# Fitting a nanobody to a charged, helical patch

A surface that mixes charged side chains with aromatic and aliphatic ones poses a chemical problem. A binder has to cover the greasy parts without stripping water from polar groups that get nothing in return. The site here, on an aldolase/citrate lyase family protein from Micrococcales (possibly a single domain of it), offers that mixture across helices and nearby loops.

Target sequence: MAFCPADRPERYGKAAERADVVILDLEDAVAQDAKHQARQWVGESALDPARTLVRVNAADSPHFAEDLAMVRTSGYTKVMLPKAEDPRVLAELEGLRVYALIETARG

Starting nanobody: QVQLQESGGGLVQAGGSLRLSCAASGNRFLLRLMGWYRQAPGKEREFVAAINISGVTKYADSVKGRFTISRDNAKNTVYLQMNSLKPEDTAVYYCASGSFRYWGQGTQVTVSS

Backbone model:
Amino acid sequence: MAFCPADRPERYGKAAERADVVILDLEDAVAQDAKHQARQWVGESALDPARTLVRVNAADSPHFAEDLAMVRTSGYTKVMLPKAEDPRVLAELEGLRVYALIETARG
Amino acid sequence: QVQLQESGGGLVQAGGSLRLSCAASGNRFLLRLMGWYRQAPGKEREFVAAINISGVTKYADSVKGRFTISRDNAKNTVYLQMNSLKPEDTAVYYCASGSFRYWGQGTQVTVSS
């Protein structure tokens, strides 16, 4: 399992080659002013959806809605959600598989 | 599946320019994020430039300011304009989809000093 900063599209292919699962990270690994561009890179990447997770920003982030909109048009179906405490947020994630960091780290 | 065919390589003097083209076809999902990579003899393949479907770009530091990636979405073609070429730019240049899984055959660029 490998975390890949979403603002480094040049690393996506190598990460996917070297790990069984790749996490494209829009959250902690990406500066606030870089999140918009990083989102575009992720949405247009061509990694295997079965082996790729997208770590989105937390539901209380101003980036959350755009992250989800991108995921829904990208072909990816698996998201890692920080601070997944509110069941109302899980309803906004209908149709996506939601992962916690601890569970993916055991892969 | 995708097919990627590079063209435009050749021999050029240092300081000169070349324009590479990559004709692409196949599954359009795999052709949204595209890029150029290069490999010099005895070295690992290295990233040169990437472009998304909307025209947003990223460059390796070694080529920034000298190379420009662009695309024509109507023709499914990606370009690499290479200016102020240096002998260290000598390599086989590959067009690639953003997943690293699909590569063209490459085109040789040789920069003489």
């Amino acid at each position: 399992m490998a975390f890949c900063p979403a603002d480094r599209p040049e690393r996506y292919g190598k990460a996917a080659e070297r790990a069984d699962v790749v996490i494209l990270d829009l959250e902690d690994a990406v500066a606030q002013d870089a999140k918009h561009q990083a989102r575009q890179w992720v949405g247009e990447s061509a990694l295997d959806p079965a082996r790729t997770l997208v770590r989105v920003n937390a539901a209380d982030s101003p980036h959350f809605a755009e992250d989800l909109a991108m995921v829904r048009t990208s072909g990816y179906t698996k998201v890692m959600l920080p601070k997944a405490e509110d069941p109302r947020v899980l309803a906004e994630l209908e149709g996506l598989r939601v992962y916690a960091l601890i569970e993916t780290a055991r892969g | 599946q995708v097919q990627l065919q590079e063209s435009g390589g050749g021999l050029v003097q240092a300081g000169g320019s070349l324009r590479l083209s990559c004709a692409a076809s196949g599954n359009r999902f795999l052709l949204r994020l595209m890029g150029w990579y290069r490999q010099a003899p005895g070295k690992e393949r290295e990233f040169v430039a990437a472009i998304n479907i909307s025209g947003v770009t990223k460059y390796a530091d070694s080529v920034k300011g000298r190379f420009t990636i662009s695309r024509d979405n109507a023709k499914n073609t990606v370009y690499l304009q290479m200016n102020s070429l240096k002998p260290e730019d000598t390599a086989v240049y590959y067009c690639a989809s953003g997943s690293f899984r699909y590569w063209g055959q490459g085109t040789q660029v040789t920069v003489s000093s």

Residues are numbered sequentially along each chain, not by an antibody scheme. All structures and outcomes here are computed predictions, and none comes from an experiment. Each candidate makes one or more replacements in the template, the best design so far, and is compared with it.

## F to W at position 100

Q: What does a larger aromatic do in CDR3?

A: This candidate ranks worse. The binder's F100 has no steady target contact, and with W the model cannot place the nanobody confidently. The contacts do not explain the loss.

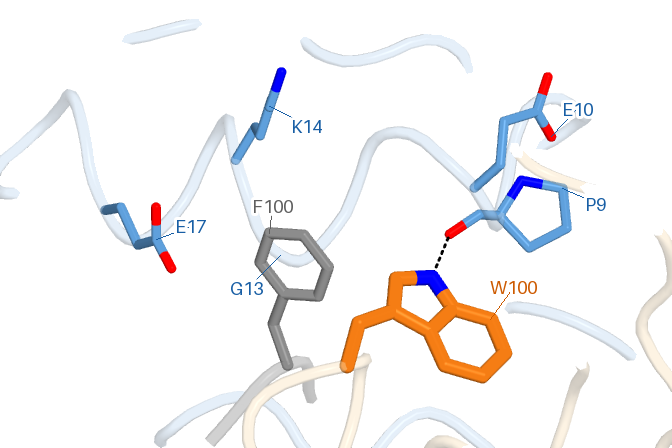
F to W at position 100 near target P9, E10 and K14, with the old side chain gray, the new one orange and the target's residues blue. Throughout, dashed lines are the polar contacts of just the one model drawn; the text counts only contacts that most of the models share.

## L to V at position 30

Q: How does a shorter aliphatic side chain fare in CDR1?

A: The replacement is predicted to destabilize the complex. The binder's L30 only grazes target A46, and V gives no reliable binding geometry. So faint a contact offers little explanation.

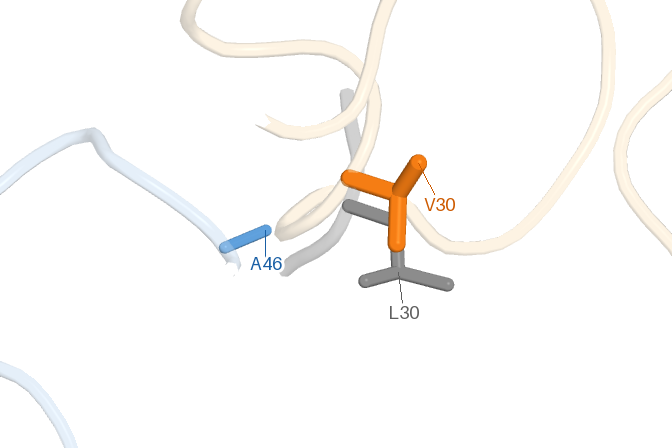
L to V at position 30, beside target A46.

## S to T at position 99

Q: What happens when this CDR3 serine gains a methyl group?

A: Predicted binding weakens. The binder's S99 rests against target L47, while the T version has no dependable placement. T keeps the hydroxyl but branches next to the backbone, which may suit the loop poorly.

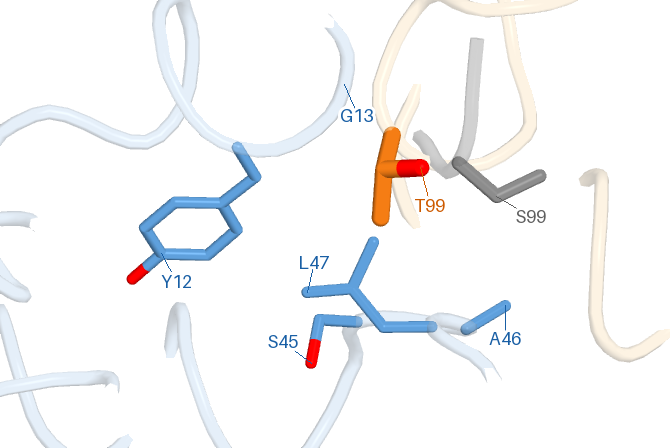
S to T at position 99, near target Y12, S45 and L47.

## K to N at position 58

Q: What follows from a short, neutral amide in CDR2?

A: By the model, this candidate is less likely to bind. The binder's K58 forms a salt bridge with target E10, hydrogen-bonds to the D7 backbone and lies against P9, E10 and W41, although it is close to the like charge of R8. N yields no trustworthy pose, plausibly because it lacks both charge and reach.

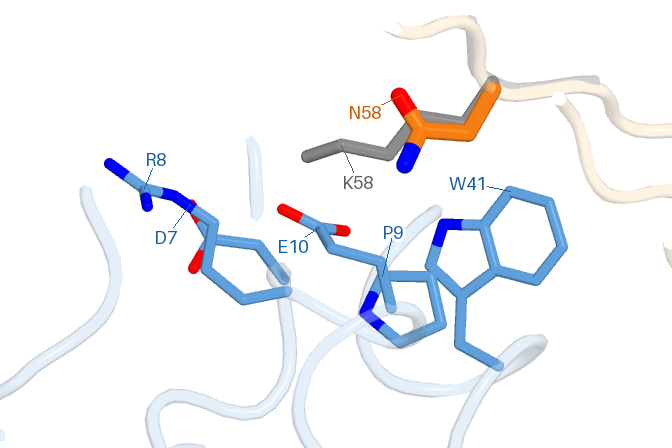
K to N at position 58, overlaid on the earlier design's pose, with target D7, R8, P9, E10 and W41.

## A to K at position 50

Q: How does a long, charged side chain do at the start of CDR2?

A: It ranks worse. The binder's A50 brushes target W41, and K leaves the docking uncertain. Lysine may crowd the ring or bury a charge without a partner.

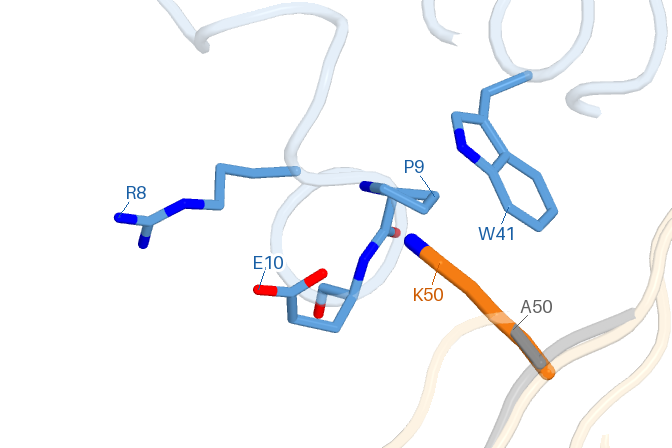
A to K at position 50, overlaid on the earlier design's pose, with target R8, E10 and W41.

## F to E at position 29, L to W at position 30, L to K at position 33

Q: What do two charges and a bulky ring do to CDR1?

A: Together they are predicted to destabilize the complex. The binder's F29 and L30 skim target A46, while L33 sits against Y12, W41 and E44. No convincing arrangement emerges for the variant. Putting a charge against those rings may be costly, but no single replacement can be blamed.

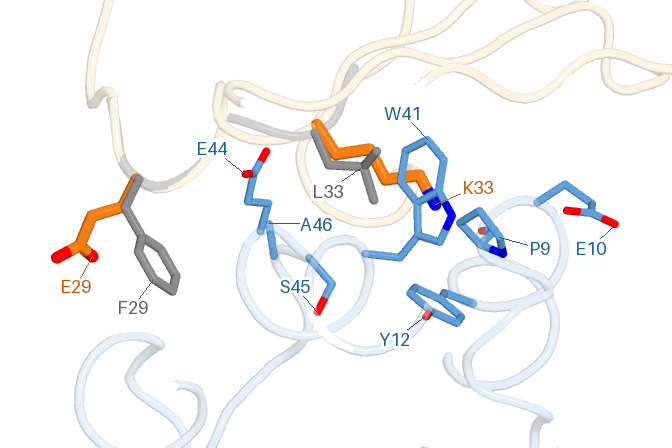
L to K at position 33 and F to E at position 29, overlaid on the earlier design's pose, with target Y12, W41, E44 and A46.

## G to Q at position 98

Q: What happens when a CDR3 glycine gains a polar side chain?

A: The candidate is predicted to bind more weakly. The binder's G98 makes no consistent target contact, and Q cannot be docked with confidence. The loop may need glycine's small size or backbone freedom.

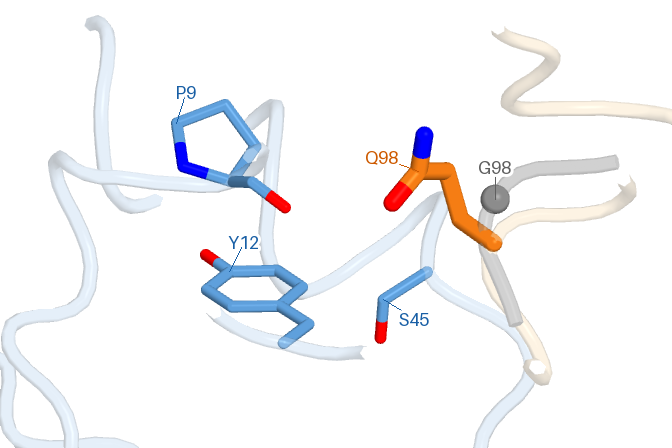
G to Q at position 98, near target P9, Y12 and S45.

## S to Y at position 99

Q: How does a phenol ring compare with serine?

A: Y ranks worse. The binder's S99 contact with target L47 gives way to an unresolved binding mode, so it is unclear whether the ring, its hydroxyl or the surroundings are responsible.

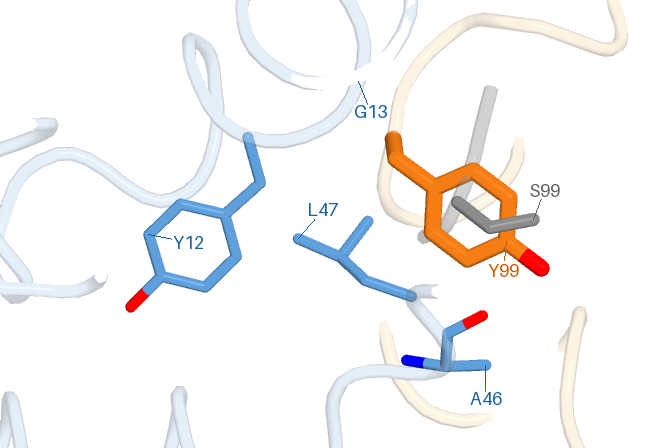
S to Y at position 99, near target Y12, G13 and L47.

## S to N at position 54

Q: What does an amide do in place of this CDR2 hydroxyl?

A: The model makes binding less likely. The binder's S54 has only a glancing contact with target E44, and the N variant finds no secure position. The contacts reveal no cause.

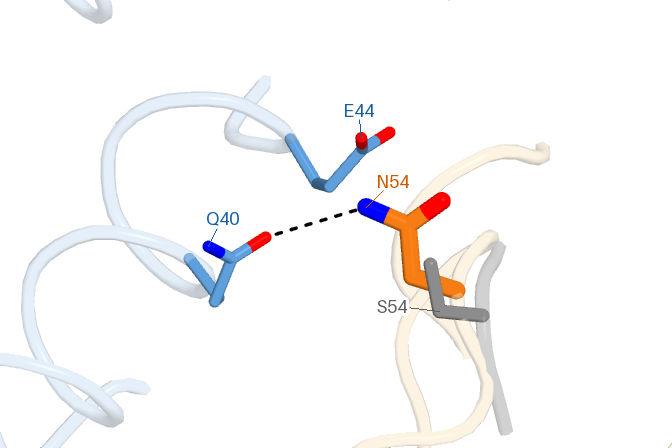
S to N at position 54, with target Q40 and E44.

## S to I at position 99

Q: How does a branched hydrocarbon fare here?

A: Predicted binding is weaker. Isoleucine might seem a natural neighbor for target L47, which the binder's S99 touches, yet no firm pose results. Like T, it branches beside the backbone, a possible shared drawback that would not explain Y.

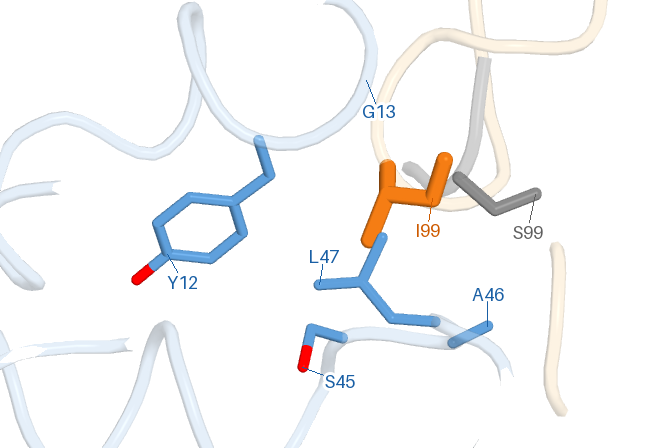
S to I at position 99, near target Y12, S45 and L47.

## R to E at position 32

Q: What comes of reversing a CDR1 charge?

A: The reversal is predicted to destabilize the complex. The binder's R32 hydrogen-bonds to the backbone of target G43 and lies along target E44. With E, the placement is uncertain. A carboxylate cannot donate that hydrogen bond and would probably repel the target's glutamate.

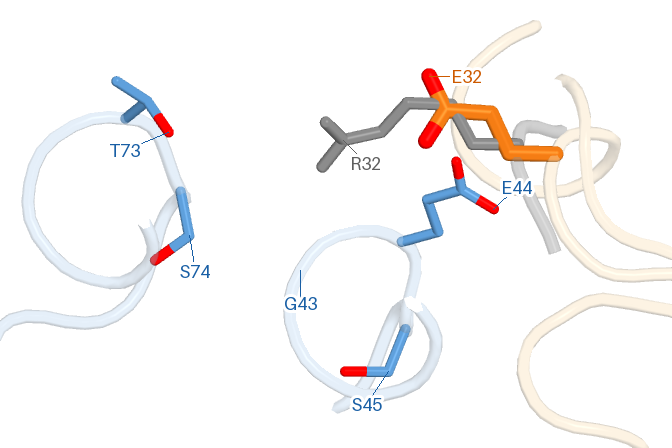
R to E at position 32, with target G43, E44 and S45.

## F to R at position 29

Q: What does arginine do in place of a CDR1 aromatic?

A: This candidate ranks better and becomes the template. The binder's F29 hardly reaches target A46, whereas R29 hydrogen-bonds to the backbone of target S74. A long, flexible donor seems to suit this polar edge. The gain comes despite the binder's R32 losing its bond to target G43, and L33 its contact with target E44.

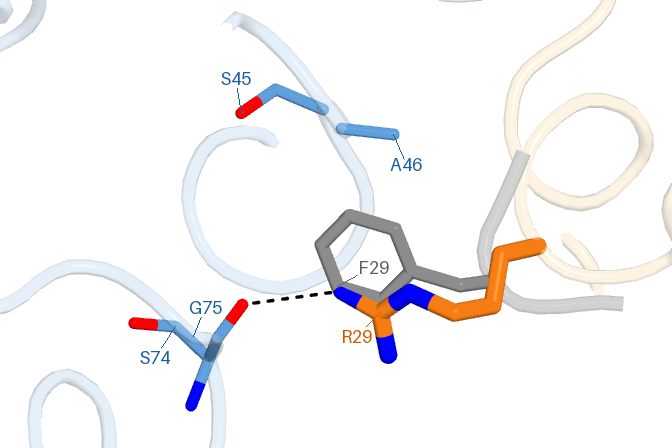
F to R at position 29, with target A46, S74 and G75.

## K to N at position 58, with R29 present

Q: How does this CDR2 replacement fare in the new template?

A: It is predicted to bind far more weakly. The binder's K58 still pairs with target E10, bonds to the D7 backbone and covers P9 and W41. N again leaves no credible pose, supporting the inference that lysine's length and charge help anchor the nanobody.

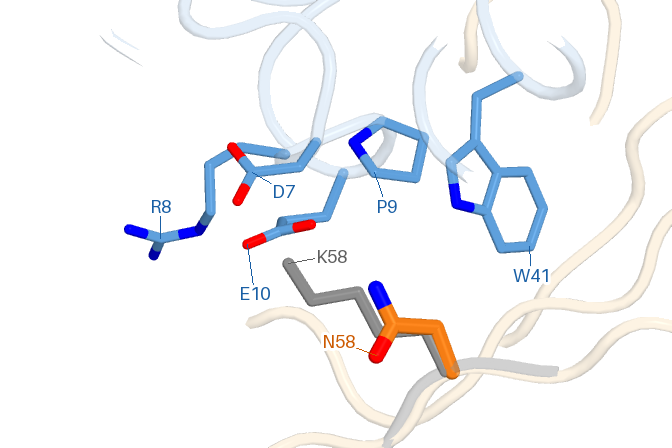
K to N at position 58, overlaid on the earlier design's pose, with target D7, P9, E10 and W41.

## R to K at position 101

Q: What happens when one positive side chain replaces another in CDR3?

A: The lysine version ranks worse. The binder's R101 hydrogen-bonds to the backbone of target A46 and leans on L47, while K gives no settled geometry. Arginine's broad, flat guanidinium probably matters beyond its charge.

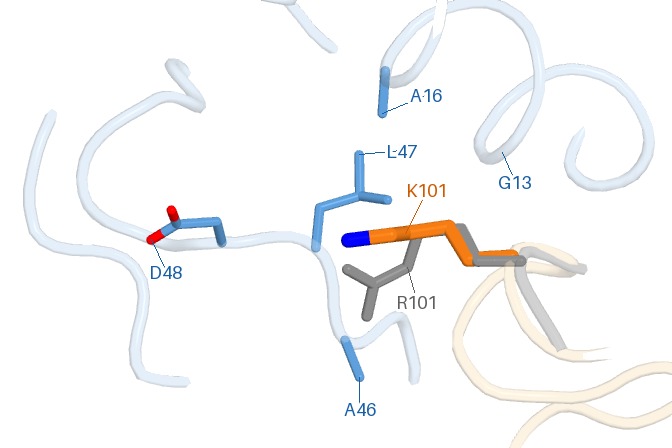
R to K at position 101, with target A46, L47 and D48.

## N to L at position 52

Q: How does a nonpolar side chain of similar size do in CDR2?

A: The replacement is predicted to stabilize the complex, and it joins the template. The binder's N52 contacts target W41 and E44, and L52 keeps these while adding Q40. Leucine likely covers the ring and neighboring methylene groups without the cost of drying an amide. Next door, the binder's I53 loses its packing and backbone hydrogen bond with target E44.

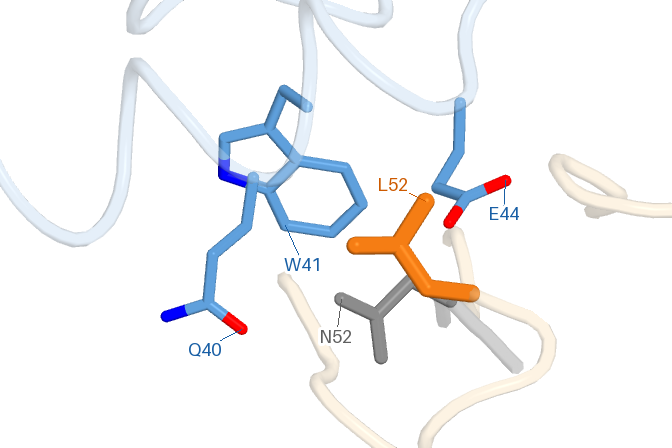
N to L at position 52, with target Q40, W41 and E44.

## G to S at position 98

Q: What does a small hydroxyl side chain do here?

A: By the model, binding becomes less likely. In this template the binder's G98 grazes target S45, and S98 adds only a faint touch on A46. As with Q, losing glycine's compactness or flexibility may be the cost.

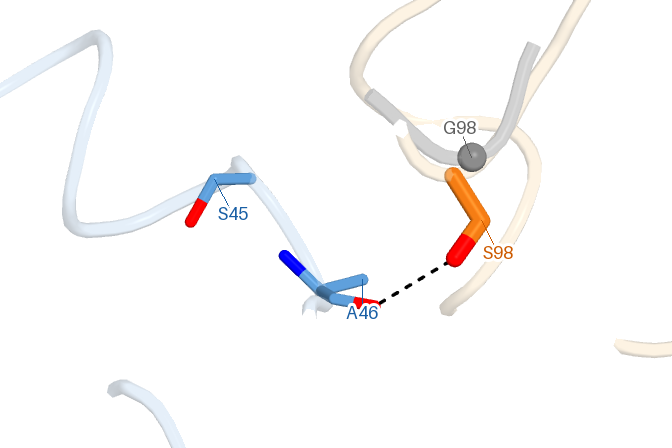
G to S at position 98, with target S45 and A46.

## L to V at position 33, V to I at position 56, S to F at position 99

Q: What comes of nonpolar replacements across all three CDRs?

A: This candidate is predicted to bind far more tightly and becomes the template. At binder position 33, L rests on target W41, whereas V meets E44 and S45. The binder's I56 keeps valine's contacts with target Q37 and W41. In the outgoing template, S99 touches target Y12 and L47 and hydrogen-bonds with the backbones of G13 and S45. F99 gives up those bonds but spreads across P9, Y12, W41, S45 and L47.

Elsewhere, the binder's framework E44 and R45 gain salt bridges with target R18 and E17, respectively, and R101 reaches target D48. The binder's Y37 and K58 lose their bonds to the backbones of target E10 and D7, and F100 leaves target P9.

The smaller V33 may make room for F99 to fill a largely hydrophobic patch. Y could have fared worse because of its hydroxyl or because L33 was still present. These are inferences, since none of the three replacements is tested alone.

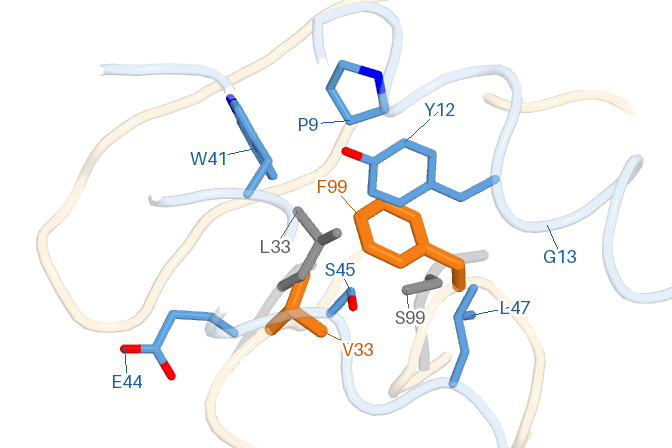
S to F at position 99 and L to V at position 33, with target P9, Y12, W41, E44, S45 and L47.

## What this target wants from a binder

The best design carries R29, V33, L52, I56 and F99. It ranks far better than the start, and its predicted interface is confident.

Final nanobody: QVQLQESGGGLVQAGGSLRLSCAASGNRRLLRVMGWYRQAPGKEREFVAAILISGITKYADSVKGRFTISRDNAKNTVYLQMNSLKPEDTAVYYCASGFFRYWGQGTQVTVSS

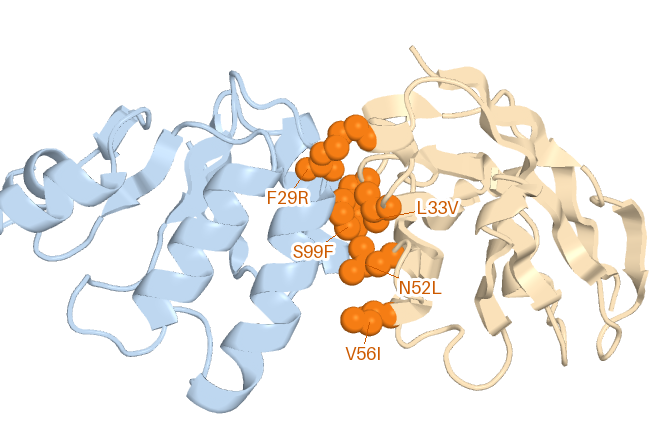
The final complex, with the target pale blue, the binder pale orange and side chains that differ from the start as orange spheres.

The predictions favor a nonpolar center around target W41, formed by the binder's A50, L52, I56 and F99. That phenylalanine also reaches target Y12 and L47, and is supported only in combination with V33 and I56.

Around this center, they favor long, charged side chains with specific partners. The binder's K58 and R32 pair with target E10 and E44, while R29 bonds to the target backbone at S74, and R101 at A46 and L47. The framework adds salt bridges to target E17 and R18, and its F47 rests on target E10.

On the binder, the predictions argue against N at 58, E at 32, K at 50 or 101, and replacing G98. T, I and Y at 99 all rank worse as lone replacements. Even modest changes at lightly engaged positions 30, 54 and 100 are disfavored, so a residue with few contacts is not necessarily free to change.